User: What surface of bacterial peptide deformylase does this nanobody cover?

Target: MAILAISKLGNPILRQKAVPLTPAEIKKASFQQLIDDMFETMYDEPGIGLAAPQVGRSQQLVVMDCPGEGGFPKTVLINPTIQFYGPEQVEGWEGCLSVDGLRGKVTRPSTVRVTGLDRNAKPFDFEASGLYAVCIQHELDHLIGKLFIDRMTDFSTLTQMDEFQKYWQKEPASVI

Starting nanobody: EVQLVESGGGLVQAGGSLRLSCVASGIIVEKRIMAWYRQPPGNERDWVATILRDFQYYADSVKGRFTVSRDNAKNTLYLQMNSLEPEDTATYYCWDLKNRIWGQGTLVTVSS

Co-folded model of the target and the binder:
Amino acid sequence: MAILAISKLGNPILRQKAVPLTPAEIKKASFQQLIDDMFETMYDEPGIGLAAPQVGRSQQLVVMDCPGEGGFPKTVLINPTIQFYGPEQVEGWEGCLSVDGLRGKVTRPSTVRVTGLDRNAKPFDFEASGLYAVCIQHELDHLIGKLFIDRMTDFSTLTQMDEFQKYWQKEPASVI
Amino acid sequence: EVQLVESGGGLVQAGGSLRLSCVASGIIVEKRIMAWYRQPPGNERDWVATILRDFQYYADSVKGRFTVSRDNAKNTLYLQMNSLEPEDTATYYCWDLKNRIWGQGTLVTVSS
């Protein structure tokens, strides 16, 4: 398994629309290796989500994992689509491995229904809420060239990490 | 090899405070998603808190009373437990998500 380089803000790949995968492409050993390398990279940073554009691959692939009952299971999303956004909103602090050292408040629907393919190219269809829903939306944005800073409505909350630790750390946090 | 060693448990009266420590070797705590779990007597392990860089997540039962933190220079994870209740009595374990490894645990007993 390899640790992959993280594409940083300003790299054009972060602003591209990622390409969907065919089942044949998903089943290739090299693609399965990319999935494993993305998990290793995510754990090493660390983060709870990572999208393929963030590692220099313009493909519709997301990996996610967060422990605890307030988290979510180890998840692979390929060619994902949000089919439904719930009516309720939640605000939380977000960070991004590609927007290094910055945090900001983002408001997102607190429930989504998502479809796509798992790592075995089998279809999935499930509803997520809370942190799971927020993380899914954050990571899927990478697949359409959007970053959490694009979703912020109050730029006065754009904050450097050291200042966040001093003044804001006890508030609800969502995603890195 | 990765090792996690918890300490700081003990007997404390309800309303009291304790600070647990988890000293890690073989990993860099700053570069991991680390968590605290607890196992009450005769029960399964319950998630308590997770730390991810500068973000912290808490179980509802401990929110506002417990704080997870770390000291990167000492490669140590902390759990500050305030306003302790008898229901907090458990063996507390530190956990590393990547390796899925537990420490030996430290016993906290909260007397009424």

Expert: It covers an acidic stretch around target E40 to E45, the loops bearing P46 and P67, and a patch where W93, R103 and F164 meet the target's C-terminal tail. Numbering runs sequentially along each chain, without an antibody scheme. Every structure and effect here is predicted, and none comes from a binding measurement.

User: What do the binder mutations R32Y and F55Y do?

Expert: They are predicted to destabilize the complex greatly. Binder R32 only grazes the target, whereas F55 in CDR2 nestles among target W93, R103, F164 and the tail. An added hydroxyl may fit poorly there, but the design has no reliable pose to inspect.

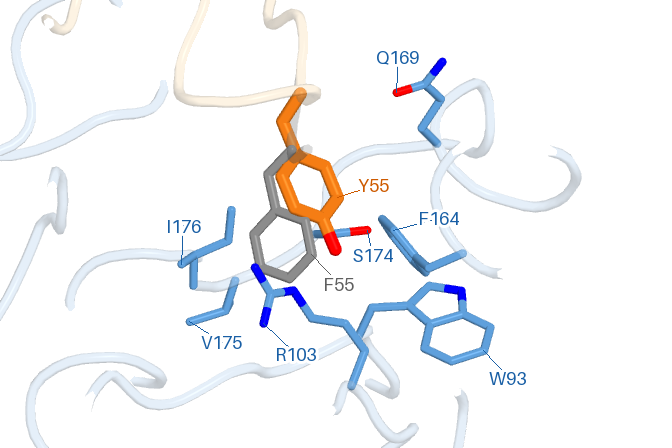
F55Y near target W93, R103 and F164, with the old side chain gray, the new one orange and target residues blue. These views use one predicted model apiece and draw its polar contacts as dashes; only those that persist from model to model count as bonds in the text.

User: And F55Y with R53G?

Expert: Binding is far less likely, by the model. Binder R53 forms a salt bridge with target E45 and hydrogen bonds to the nearby backbone. Glycine has no side chain to do either, though the new arrangement is uncertain.

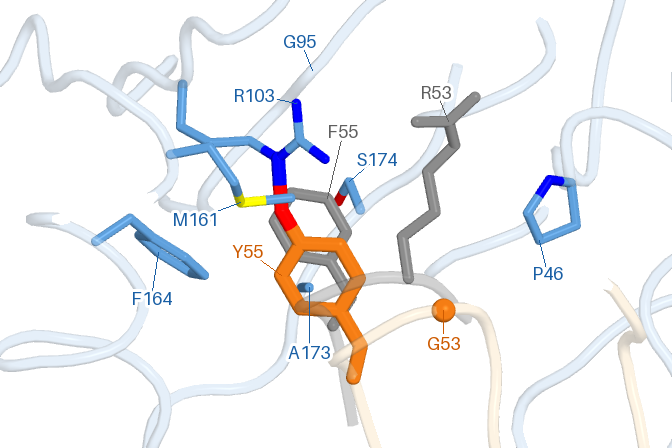
F55Y and R53G near target P46, R103 and F164.

User: What about F55W, L97K and K98F?

Expert: These are predicted to destabilize the complex. No dependable pose emerges, but tryptophan may crowd its site, and phenylalanine cannot keep the salt bridge from K98 in CDR3 to target E40.

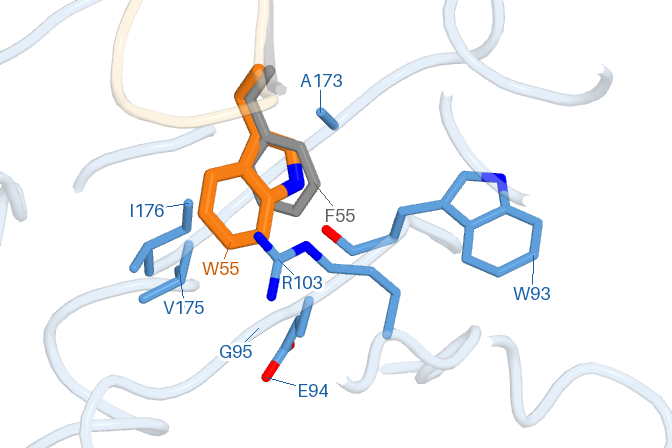
F55W laid onto the earlier design's pose, near target W93, R103 and I176.

User: How do E30K and Q56L fare?

Expert: This design is more likely to bind, by the model, and becomes the baseline. Binder L56 rests against target Q169 as glutamine did, while K30 in CDR1 loses a faint touch on target P46. The contacts don't explain the gain, though the charge reversal may suit the acidic surface.

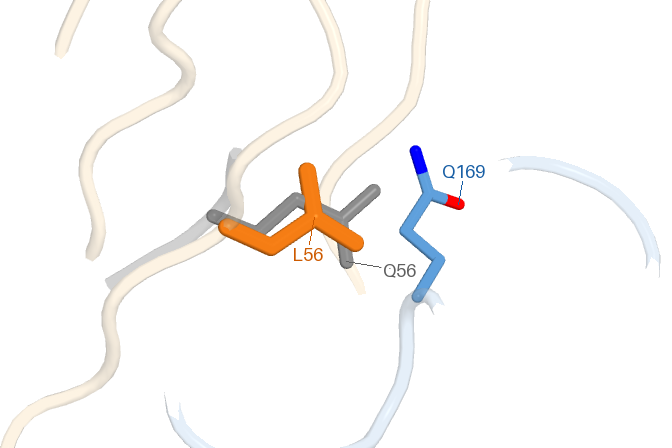
Q56L beside target Q169.

User: What happens with R53L, F55I and Y57F?

Expert: The prediction is a much less stable complex. Placement is uncertain, but these CDR2 mutations remove the charge pairing with target E45, the ring against target W93, and the hydroxyl that bonds to target S174's backbone.

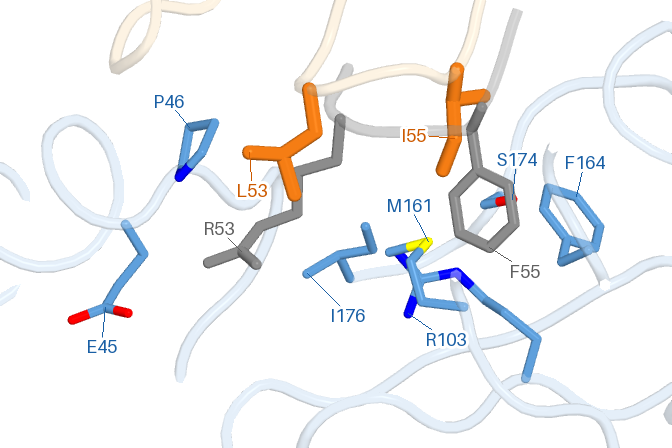
F55I and R53L near target E45, R103 and F164.

User: And I33F with L97V?

Expert: Together they are predicted to destabilize the complex sharply. In CDR1, F33 trades target P67 for I48, while the shorter V97 in CDR3 loses target Y43. Either change in packing could be responsible.

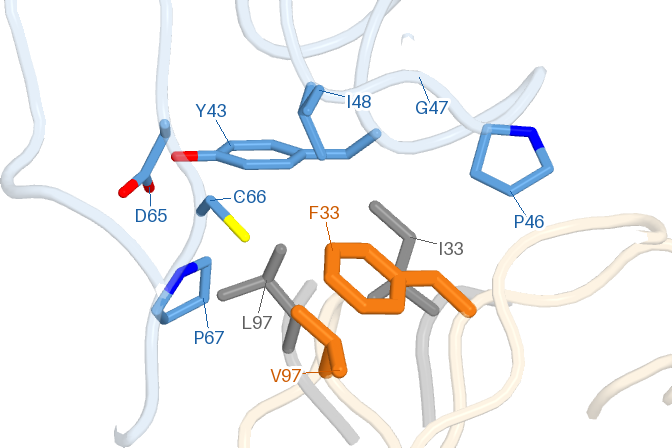
I33F and L97V near target Y43, I48 and P67.

User: What about D54N, W95Y and L97V?

Expert: The model finds binding far less likely and cannot place the nanobody with confidence. Neutral asparagine would forfeit binder D54's salt bridge with target R103, and the other mutations alter side chains lying against target P67.

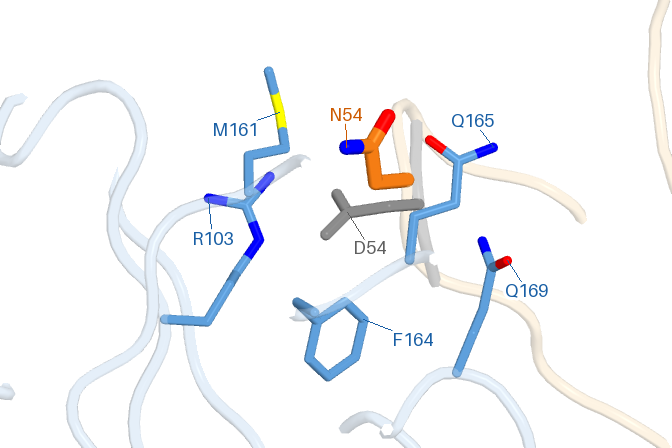
D54N near target R103, M161 and Q169.

User: How does R53L do with R100G?

Expert: The pair is predicted to destabilize the complex. Binder L53 still touches target P46 but loses the salt bridge and backbone hydrogen bonds. G100 in CDR3 gives up arginine's links to target Y43 and D65.

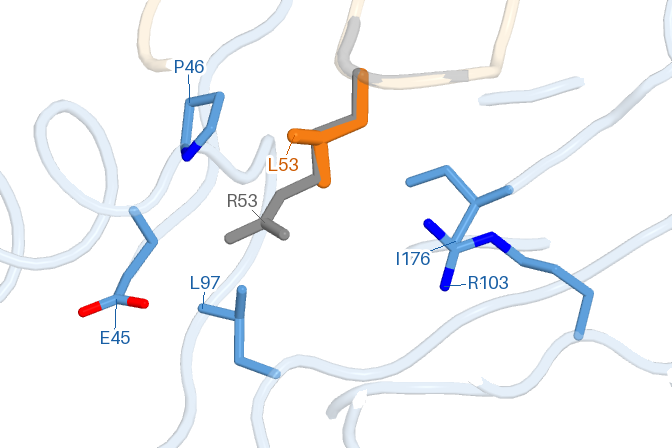
R53L near target E45, P46 and I176.

User: And R53L with Y57V?

Expert: This design is much less likely to bind, by the model. Binder L53 again keeps only target P46, and V57 touches target V175 instead of bonding to S174's backbone. Nonpolar contact seems a poor substitute for those polar links.

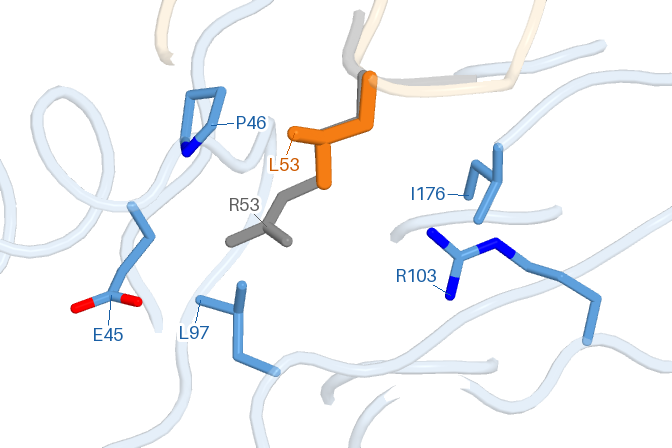
R53L beside target E45, P46 and R103.

User: What do D54F and K98R do?

Expert: They are predicted to destabilize the complex severely, leaving no trustworthy pose. Arginine preserves the charge facing target E40 and D44, so the likelier cause is phenylalanine's inability to form a salt bridge with target R103.

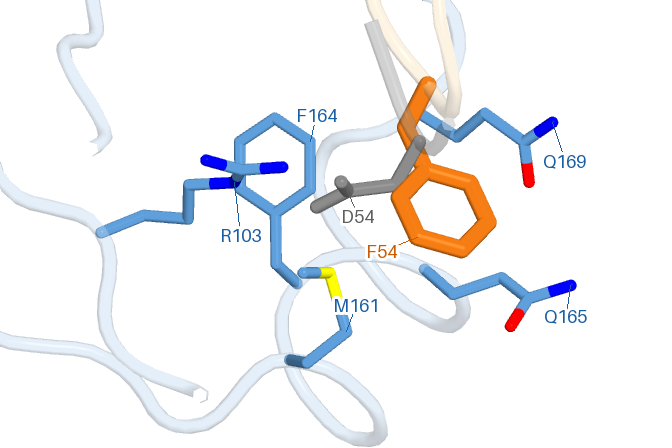
D54F near target R103, M161 and F164.

User: What about R32E and L56M?

Expert: Binding becomes far less likely, by the model. Both positions keep their contacts, but binder I33 loses target P67, and binder K98 its bridge to target E40. Adding negative charge near an acidic surface may shift the nanobody.

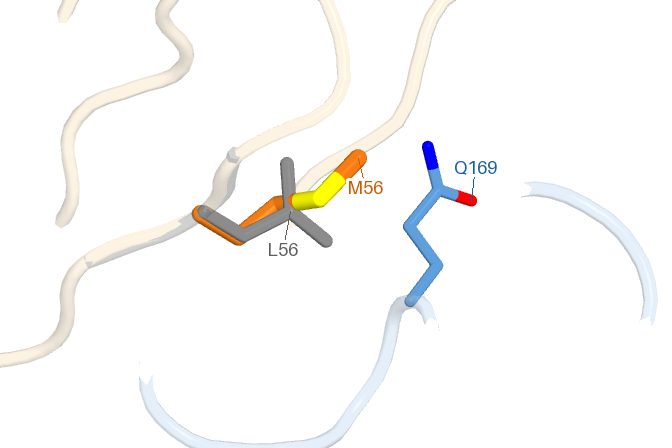
L56M beside target Q169.

User: And L97F with K98R?

Expert: These are predicted to stabilize the complex, and both join the baseline. Binder F97 keeps target Y43 and P67 and adds D65 and C66. Binder R98 retains the bridges to target E40 and D44 and now also presses against D44. Broader CDR3 contact plausibly helps.

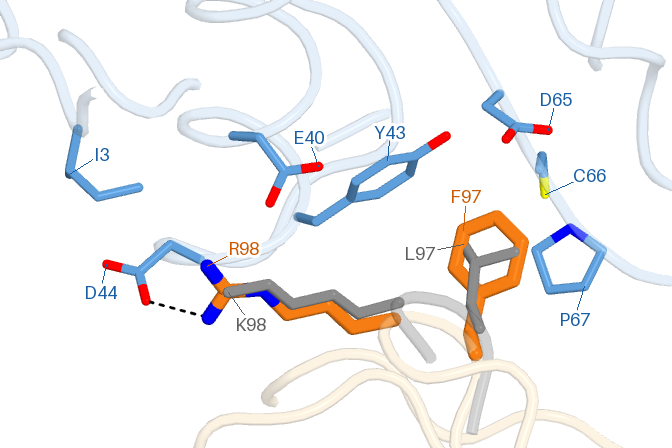
K98R and L97F near target E40, Y43, D44 and P67.

User: How do F55Y, L56V and F97I fare?

Expert: They leave the nanobody far less likely to bind, by the model. Binder Y55 gains a hydrogen bond to target R103 but loses W93, E94 and the tail, suggesting that the hydroxyl displaces the ring. Binder V56 lets go of target Q169, and I97 of target C66.

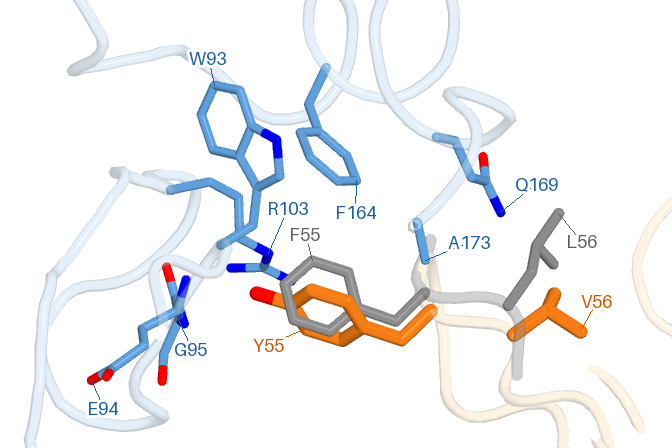
F55Y and L56V near target W93, R103 and Q169.

User: What about R32L and F97L?

Expert: Strong destabilization is predicted. Binder L32 grazes target P46 as arginine did, but binder L97 holds only target P67, which binder I33 loses. Thinner packing and the lost positive charge may both matter.

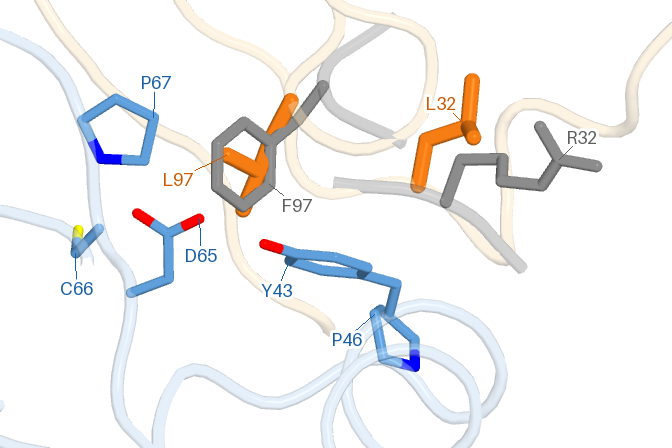
F97L and R32L near target Y43, P46 and P67.

User: And R53L with R100Y?

Expert: By the model, binding is much less likely. Binder L53 keeps target P46 and I176, but the bridge to target E45 disappears, as does position 100's bridge to target D65. That points to the polar interactions.

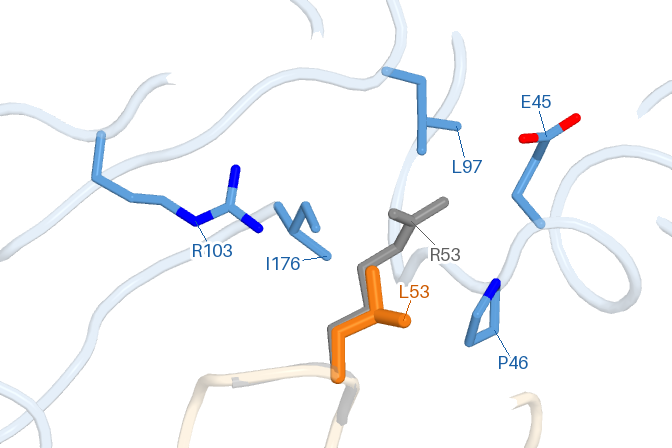
R53L with target E45, P46 and I176.

User: What do L52T, R53H and R98F do?

Expert: They are predicted to destabilize the complex greatly. The new contacts are unresolved, but mostly neutral histidine and nonpolar phenylalanine probably cannot replace the arginines facing target E40, D44 and E45.

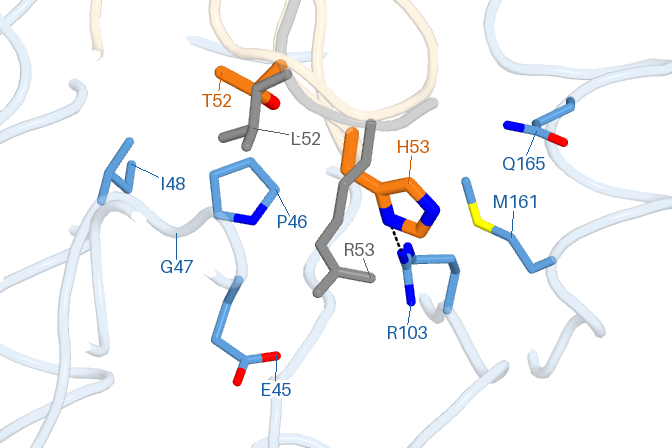
R53H and L52T near target E45, P46 and I48.

User: How about I33V, L52A and F97Q?

Expert: Binding is more likely, by the model, making this the baseline. Binder V33 keeps target P67 but loses P46, A52 withdraws to a faint touch, and Q97 gives up some packing while hydrogen bonding to target D65. Binder K31 and R32 now form salt bridges with target D44, replacing binder R98 there. Smaller side chains may let CDR1 settle against the acidic stretch, though no mutation is isolated.

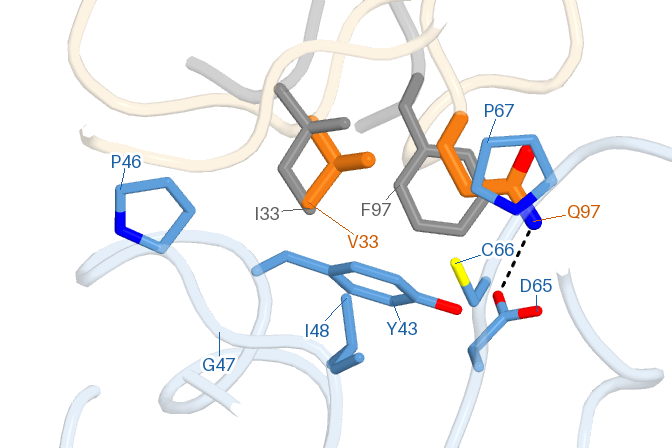
F97Q and I33V near target P46, D65 and P67.

User: And R32H with D54E?

Expert: The pair is predicted to destabilize the complex. Binder E54 keeps the bridge to target R103, but H32 and neighbouring K31 both lose target D44, which suggests the cost lies in CDR1.

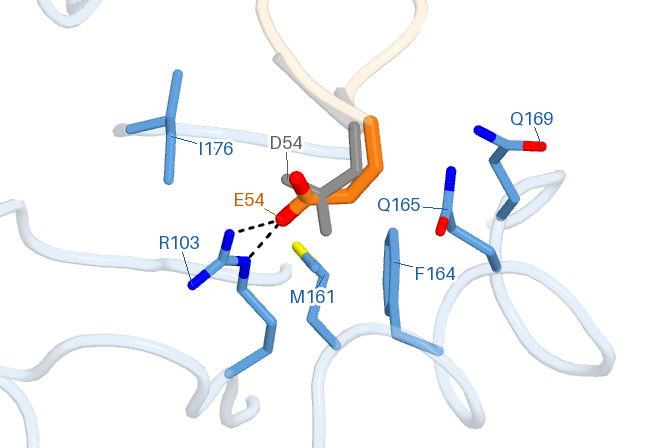
D54E near target R103, F164 and Q169.

User: Which design is best overall?

Expert: The one carrying E30K, I33V, L52A, Q56L, L97Q and K98R. Its modelled interface is confident, and it is predicted to be far more likely to bind than the starting nanobody.

Its sequence: EVQLVESGGGLVQAGGSLRLSCVASGIIVKKRVMAWYRQPPGNERDWVATIARDFLYYADSVKGRFTVSRDNAKNTLYLQMNSLEPEDTATYYCWDQRNRIWGQGTLVTVSS

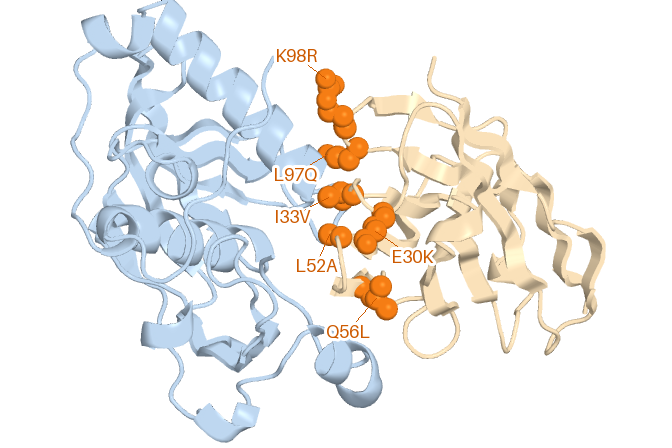
The final complex, with the target pale blue, the binder pale orange and side chains that differ from the start as orange spheres.

User: What does this target want from a binder?

Expert: Mutations come in groups here, so individual preferences are inferred. In CDR2, the predictions favor arginine at 53 for target E45, an acid at 54 for target R103, phenylalanine at 55 between target W93 and the tail, and tyrosine at 57 for target S174's backbone.

They also favor positive side chains facing the target's acids: binder 31 and 32 toward D44, 98 toward E40, and 100 toward D65. Small side chains at binder 33 and 52 work alongside glutamine at 97, so more packing is not always better.

Designs fare worse in the predictions when they replace binder F55, even with another aromatic, remove the charge at 32, 53, 54, 98 or 100, or pair a bulky residue at 33 with valine at 97.